The target is a putative acetyltransferase.

Target sequence: MSKEINIRPFIQKDFQRLCQIHDPARQEELDLANLSEAFIPLSIAADREGLFDYQILVAEMEGFVVGFVAFTDDELAWLYVDREYSRLGIGTSLVNVVLKKMHEPISIEVLNGNTPALNFYQKFGFEIVKTESGQMPGNEEFSVTVHILRK

Starting minibinder: SERAREFERTKRRLEAERAPIAASYNRVLAQIQGYKARLDAGDYLDGEQRAEDQRAVAELKEIIYPLSRKLKVVGRALDRNEYHAEKYAEAQQ

Modelled complex:
């Protein structure tokens, strides 16, 4: 039988588990964008980028946190799934829940080179509306090019 | 029309809000970039000077992070306003 994905609000005791989910996945994301040296662990990035200013939901399987999403009314800002739990629909479940809470137009930023993320979000009706270059938030010594997606 | 003028007024207000934040952000960013170029070149008289530059970068990063977040917020507001202005203009055609 398929295991149930339970989506609930973040609580502070989850944070160390979010770091374990985020850090390997973020490194892979940066590698795809040729930004491997720009990696900062979530334990540092959370404060710099204001993670706790967002609404945060976590995905659980049998009481074990396996993914999270951070969003506002109009931005989906963070989405990470434990790489050992990939292809179980966790990312899709998180996005479906938050889209019901958000208001169009909704924006997402995807690093240039992160084709898997681009393909994933396009399945929900997001489209690239522009591509911009600037400085990486929370790590401004690195230049970055991002696709801005909108739904 | 009045709706089109409202979108333009909102755009001007948000741009005016963004301008001083962007100026501060760019000033701090230029300082960070200057220190990083010096650190990368490695042409230091002694290790204390290098350590001072490293501390300066760390302090400047603490200043730039809130500015970066504010720019993101106002930038999204501008994008929303321009989106609705475009949809309104298309509906009038």
């Amino acid at each position: 039988m398929s295991k149930e994905i339970n989506i609930r609000p973040f609580i502070q005791k989850d944070f160390q588990r979010l770091c374990q989910i985020h850090d390997p996945a973020r490194q892979e994301e940066l590698d795809l964008a040729n930004l491997s040296e720009a990696f900062i662990p979530l334990s540092i990035a959370a404060d710099r980028e204001g993670l706790f200013d967002y609404q945060i939901l976590v995905a659980e399987m049998e009481g074990f946190v396996v993914g999270f999403v951070a969003f506002t009314d109009d931005e989906l800002a963070w989405l990470y799934v434990d790489r050992e739990y990939s292809r179980l629909g966790i990312g899709t479940s998180l996005v479906n829940v938050v889209l019901k809470k958000m208001h169009e137009p909704i924006s997402i930023e995807v690093l240039n080179g992160n084709t898997p993320a681009l393909n994933f979000y396009q399945k929900f009706g997001f489209e690239i509306v522009k591509t911009e270059s600037g400085q990486m938030p929370g790590n401004e010594e690195f230049s970055v090019t991002v696709h801005i997606l909108r739904k | 029309s009045e709706r089109a003028r409202e979108f333009e007024r909102t755009k001007r207000r948000l741009e005016a809000e963004r301008a001083p934040i962007a100026a501060s952000y760019n000033r701090v960013l230029a300082q960070i970039q200057g220190y990083k170029a010096r650190l990368d070149a490695g042409d230091y008289l002694d290790g204390e000077q290098r350590a001072e530059d490293q501390r300066a970068v760390a302090e400047l990063k603490e200043i730039i992070y809130p500015l970066s977040r504010k720019l993101k917020v106002v930038g999204r507001a501008l994008d929303r306003n321009e989106y609705h202005a475009e949809k309104y203009a298309e509906a009038q055609q």

Nothing here was tested at the bench: every structure and every effect on binding is a computed prediction.

## Step 1: A23E

If we built A23E, would it bind better than the starting design, our first incumbent? Probably not; they are predicted to be even. Neither side chain at this spot in the binder's first helix keeps steady contact with the target. Elsewhere, the binder's R76 trades a salt bridge with the target's E75 for a hydrogen bond to S107.

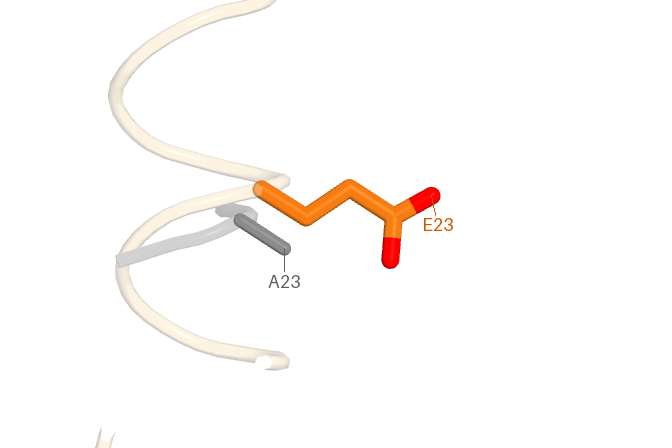
A23E, with no target residue near enough to draw; close-ups show the old side chain in gray, the new in orange and target residues in blue. Each close-up shows one of several predicted models, with close polar atoms joined by dashes; some don't hold up in repeat predictions, and the text doesn't count them.

## Step 2: K36Q

Does K36Q undermine what the incumbent does well? No, it is predicted to keep pace. This first-helix lysine rests against the target's E141, and the neutral glutamine lets go, so the contact seems dispensable here.

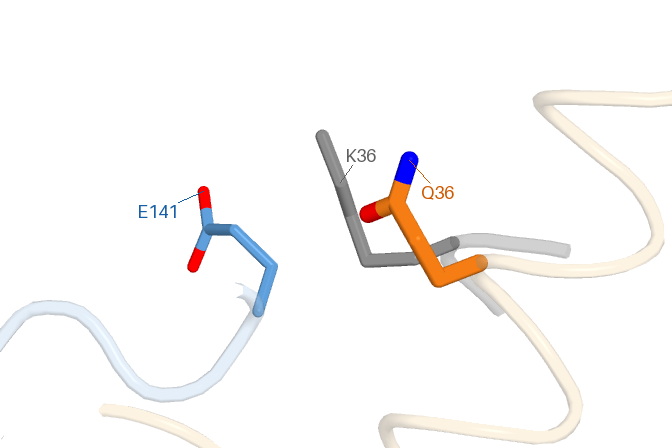
K36Q beside the target's E141.

## Step 3: D79E

Would D79E tighten the binder's grip? No, modelled binding stays roughly where it was. In the second helix, D79 forms a salt bridge with the target's K130. The longer glutamate gives that up and only grazes S107 and I148, at no apparent cost.

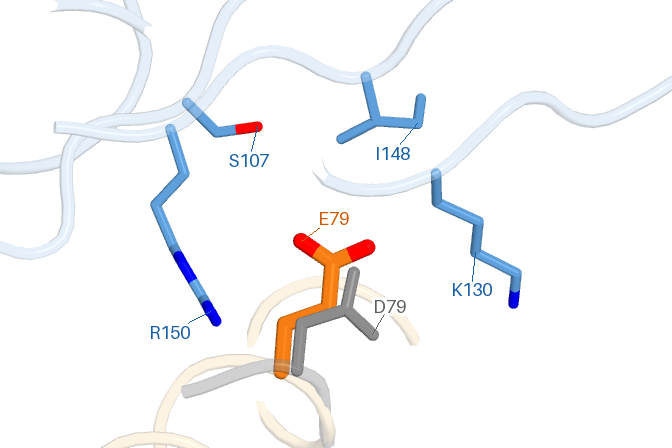
D79E with the target's S107, K130, I148 and R150.

## Step 4: Y25L, Y65E and R76T

If the incumbent acquires Y25L, Y65E and R76T, which way does binding move? Sharply downward, by prediction, and no reliable bound arrangement emerges. In the incumbent, Y25 lies against the target's E140, Y65 hydrogen-bonds to R48 and touches G138 and E140, and R76 pairs with E75. Adding an acid and removing a base plausibly suits this acidic surface poorly, but no single mutation can be blamed.

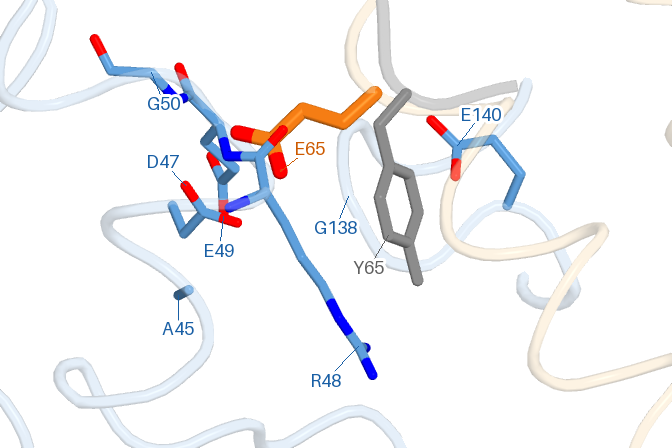
Y65E laid onto the earlier design's pose, near the target's D47, R48, E49, G138 and E140.

## Step 5: S68P, R80D and Y83F

Would a variant with S68P, R80D and Y83F beat the incumbent? Probably not; it is predicted to fall far short, with no trustworthy placement on the target. All three sit in the second helix, where S68 hydrogen-bonds to the target's E140, R80 pairs with D74, and Y83 leans on P105 and R150. Proline could distort the helix and aspartate could repel D74, though their effects can't be separated.

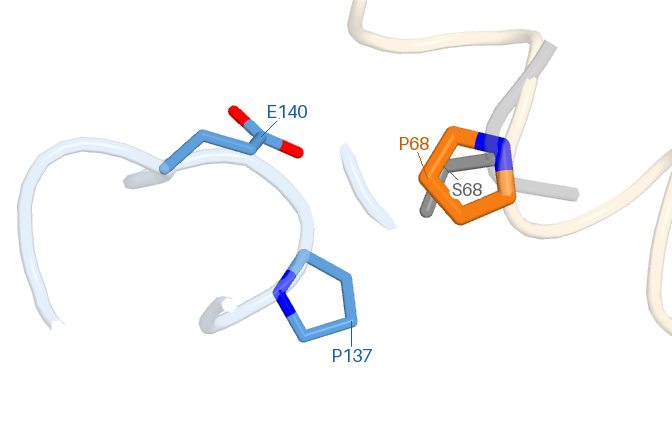
S68P near the target's P137 and E140.

## Step 6: Y25S

Does Y25S undercut the incumbent? No, predicted binding holds level. The small serine loses the tyrosine's contact with the target's E140, which suggests that losing this ring was not, by itself, the trouble in step 4.

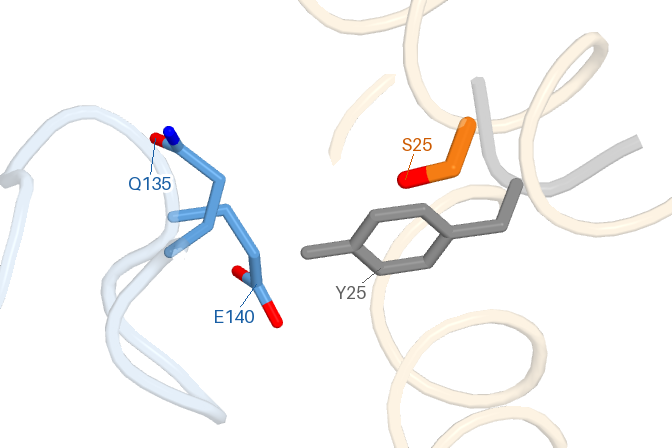
Y25S with the target's Q135 and E140.

## Step 7: V57I

Would V57I strengthen the grip? Yes, predicted binding improves, and this variant becomes the incumbent. In the second helix, valine has no lasting target contact, while the slightly larger isoleucine just brushes the target's E141.

The bigger changes are nearby. The binder's I32 now nestles against E140 and E141, and K61 hydrogen-bonds to N139, although Y65 and S68 lose hydrogen bonds. The extra carbon may help the helices settle against this target loop.

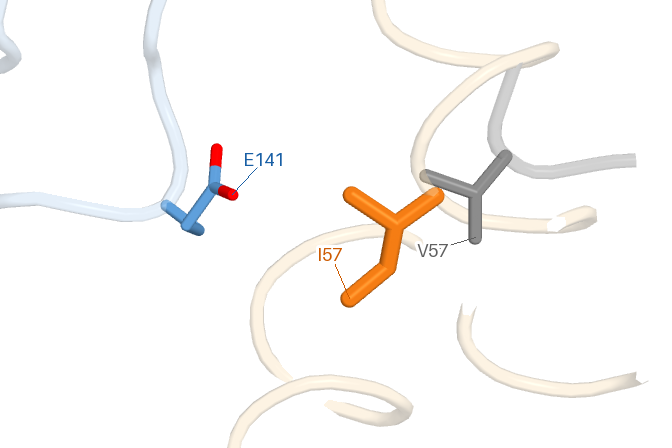
V57I beside the target's E141.

## Step 8: Y83W

Give the incumbent Y83W, and where does binding go? Probably nowhere; the prediction is flat. Tryptophan keeps the tyrosine's contacts with the target's P105 and R150 and also reaches E104. The broader ring fits, but brings no clear benefit alone.

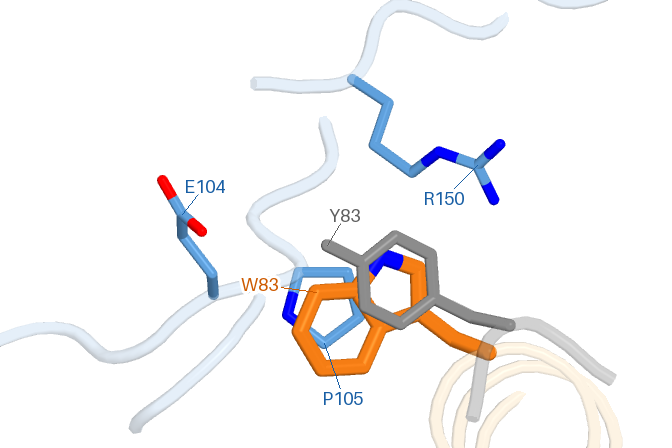
Y83W against the target's E104, P105 and R150.

## Step 9: D79E with I57 in place

Would D79E beat the incumbent on this new background? Probably not; they are expected to be even. This time the aspartate has no steady partner, and it is the glutamate that bridges to the target's K130. Neither making nor breaking that pair seems to matter much.

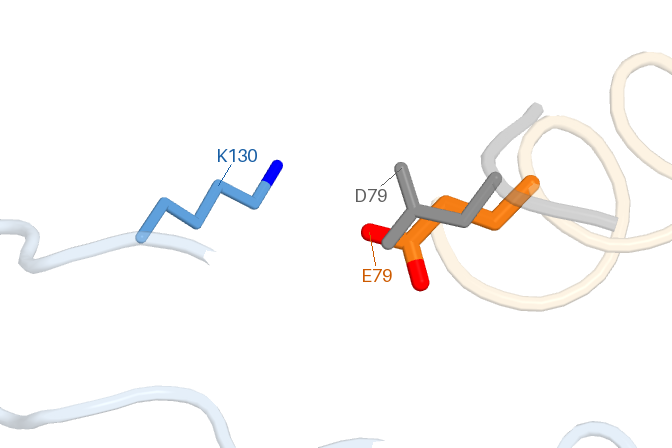
D79E beside the target's K130.

## Step 10: P20E

Does P20E undermine the incumbent? Yes, and the predicted loss is large. Neither residue at this first-helix position holds on to the target, yet the binder's I32 slips off the target's E140, and K61 stops packing against N139 and E141. Y25 and L29 meet E140 instead. The proline may shape the helix in a way that positions the interface, though the contacts alone don't establish that.

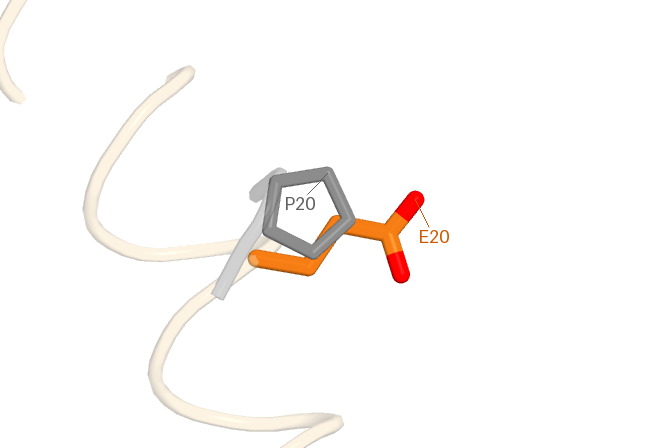
P20E, with no target residue close enough to draw.

## Step 11: L29F, K36N and I57T

Would L29F, K36N and I57T together firm up the grip? No, they are predicted to weaken it. In the first helix, F29 keeps the leucine's contact with the target's Q135 and adds E140. N36 only skims E141, T57 loses it, and the binder's I32 leaves both glutamates. This looks like a reversal of step 7, but any of the mutations could contribute.

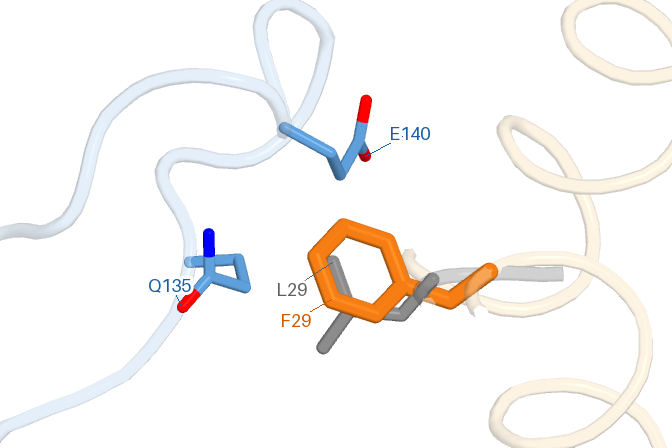
L29F with the target's Q135 and E140.

## Step 12: L29Y

With L29Y alone, which way does binding move? Steeply downward, most likely. Like phenylalanine, tyrosine touches the target's Q135 and E140. Again the binder's I32 loses E140 and E141, and K61 also loses its hydrogen bond to N139. The ring may intrude where the neighbouring side chains need to sit.

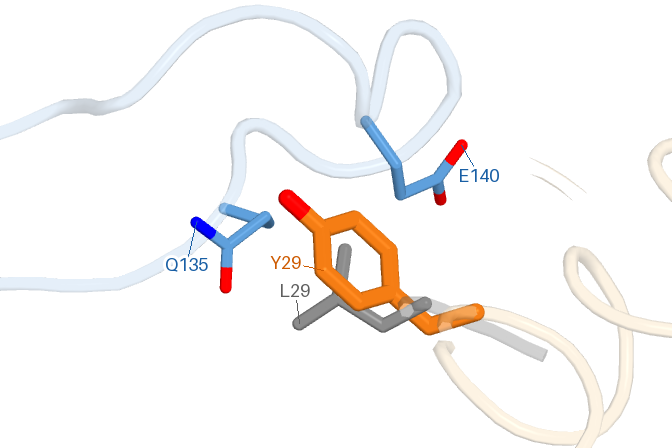
L29Y with the target's Q135 and E140.

## Step 13: R18Y, V73P and Y83W

If we built R18Y, V73P and Y83W together, would the variant outbind the incumbent? Most likely, yes, and it takes over with all three mutations. W83 again adds the target's E104 to P105 and R150, while positions 18 and 73 make no steady target contact before or after. Elsewhere, the binder's Y65 comes to rest on D47, and R69 gains a salt bridge to D47 and packs against R48.

Since Y83W alone was neutral, the gain probably needs at least one of the other mutations. Proline might bend the second helix toward a better fit, but it was never tried alone.

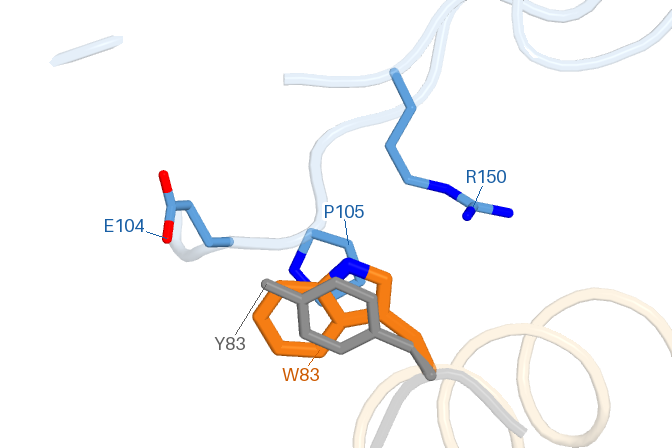
Y83W against the target's E104, P105 and R150.

## Step 14: L29E

Does L29E erode the new incumbent's hold? Yes, predicted binding falls. Glutamate keeps the contact with the target's Q135 and adds E140, bringing like charges together. New hydrogen bonds from the binder's Y25 and Q33 to E140 don't make up the loss. Every replacement tried at 29 reaches E140, so leucine may suit this spot because it stays clear.

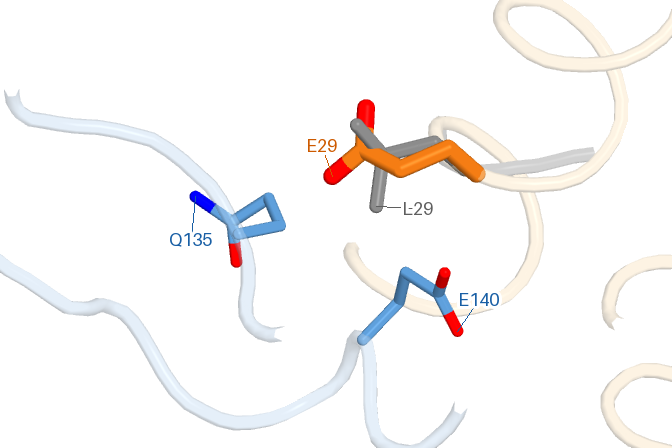
L29E with the target's Q135 and E140.

## Step 15: R69Y

Would R69Y improve the grip? No, the modelled grip loosens. From the second helix, R69 forms salt bridges with the target's D47 and D53, hydrogen-bonds to the D47 backbone, and lies along R48, E49 and G50. Tyrosine manages only a hydrogen bond to D53, and the binder's Y65 loses D47 too. A neutral ring appears a poor substitute for a long, positive side chain here.

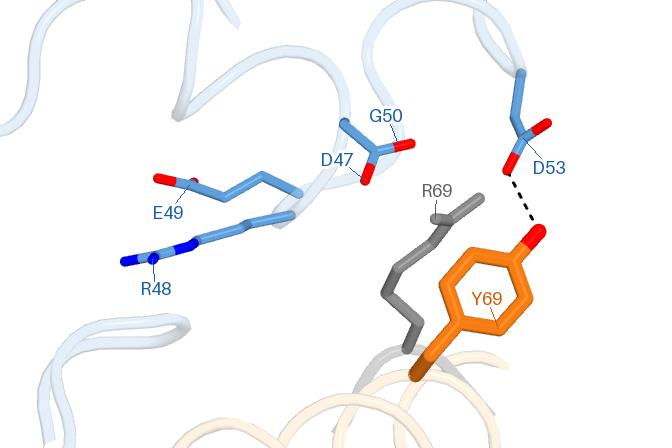
R69Y among the target's D47, R48, E49, G50 and D53.

## Step 16: I64L, Y65W and R69E

If the incumbent picks up I64L, Y65W and R69E, where does binding head? Far downward, by prediction. L64 still meets the target's E140. W65 keeps R48 but swaps D47 for G138 and a hydrogen bond to E140, while E69 loses all of the arginine's steady contacts. Reversing the charge beside D47 and D53 is a plausible cause, though this step doesn't isolate it.

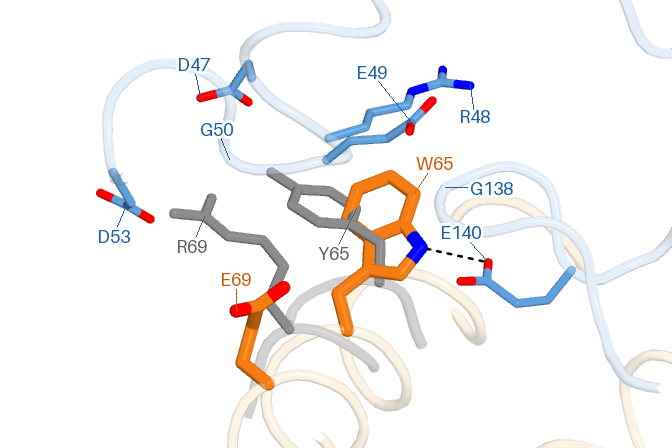
Y65W and R69E with the target's D47, R48, E49, G50, D53, G138 and E140.

## Step 17: R69W

Would an R69W variant beat the incumbent? Probably not; its predicted binding falls far short. Tryptophan lies against the target's G50 and D53 but cannot form salt bridges, and the binder's E62 also loses its pairing with R48. Every replacement tried at 69 removes the positive charge, which this acidic patch seems to need.

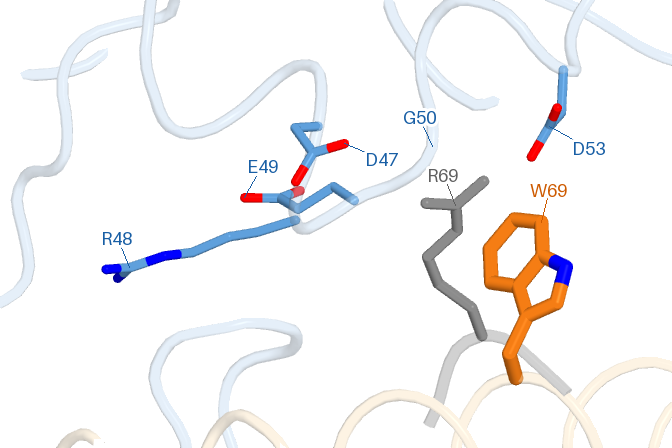
R69W among the target's D47, R48, E49, G50 and D53.

## Step 18: I64M

Does I64M undermine the incumbent? Yes, it is predicted to bind less well. Methionine touches the target's E140 just as isoleucine does, but the binder's Y65 loses D47, and R69 loses its salt bridge there. Isoleucine's branched shape may help seat this part of the second helix.

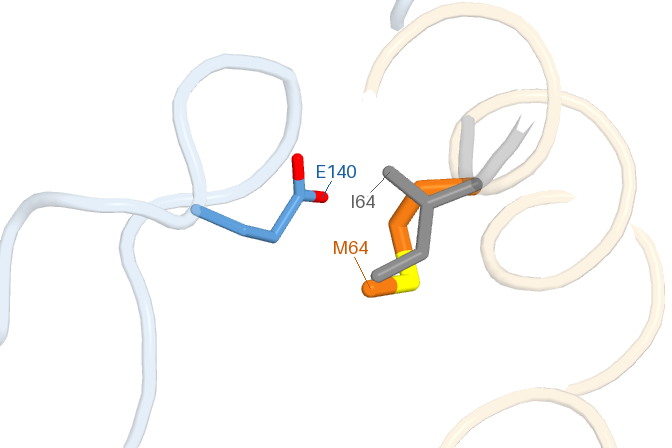
I64M beside the target's E140.

## What this target wants

The best design comes from step 13 and carries R18Y, V57I, V73P and Y83W. It is predicted to bind far better than the start, with a confidently modelled interface.

Final sequence: SERAREFERTKRRLEAEYAPIAASYNRVLAQIQGYKARLDAGDYLDGEQRAEDQRAIAELKEIIYPLSRKLKPVGRALDRNEWHAEKYAEAQQ

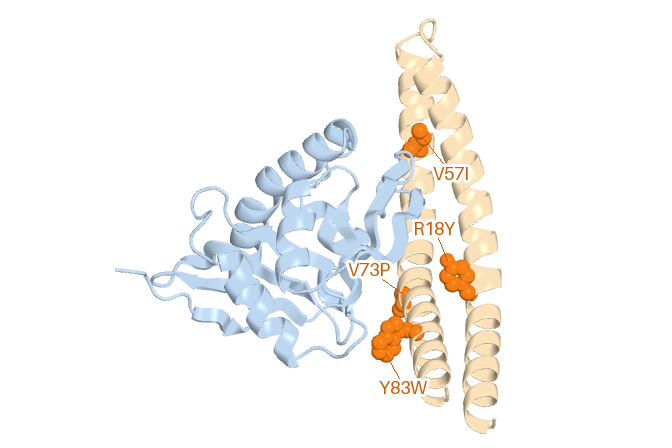
The final complex, with the target in pale blue, the binder in pale orange and side chains that differ from the start as orange spheres.

The predictions favor positive side chains along the second helix, facing the target's acids. The clearest case is R69, between the target's D47 and D53, with Y65 alongside on D47 and R48. The binder's K61 pairs with E141, K72 with E75, R76 and R80 with D74, and E62 with R48, though none of these was changed alone.

Around the target's Q135 to E141 stretch, the predictions favor aliphatic side chains: L29, I32, I57 and I64. Either tyrosine or tryptophan at 83 covers the target's P105 and R150, while binder positions 23, 25, 36 and 79 tolerate the single changes tried.

The models argue against rings or an acid at 29, methionine at 64, and losing the charge at 69. They also favor keeping P20, and retaining Y18, P73 and W83 as a set, since residues that never touch the target can still change how well the binder is predicted to hold it.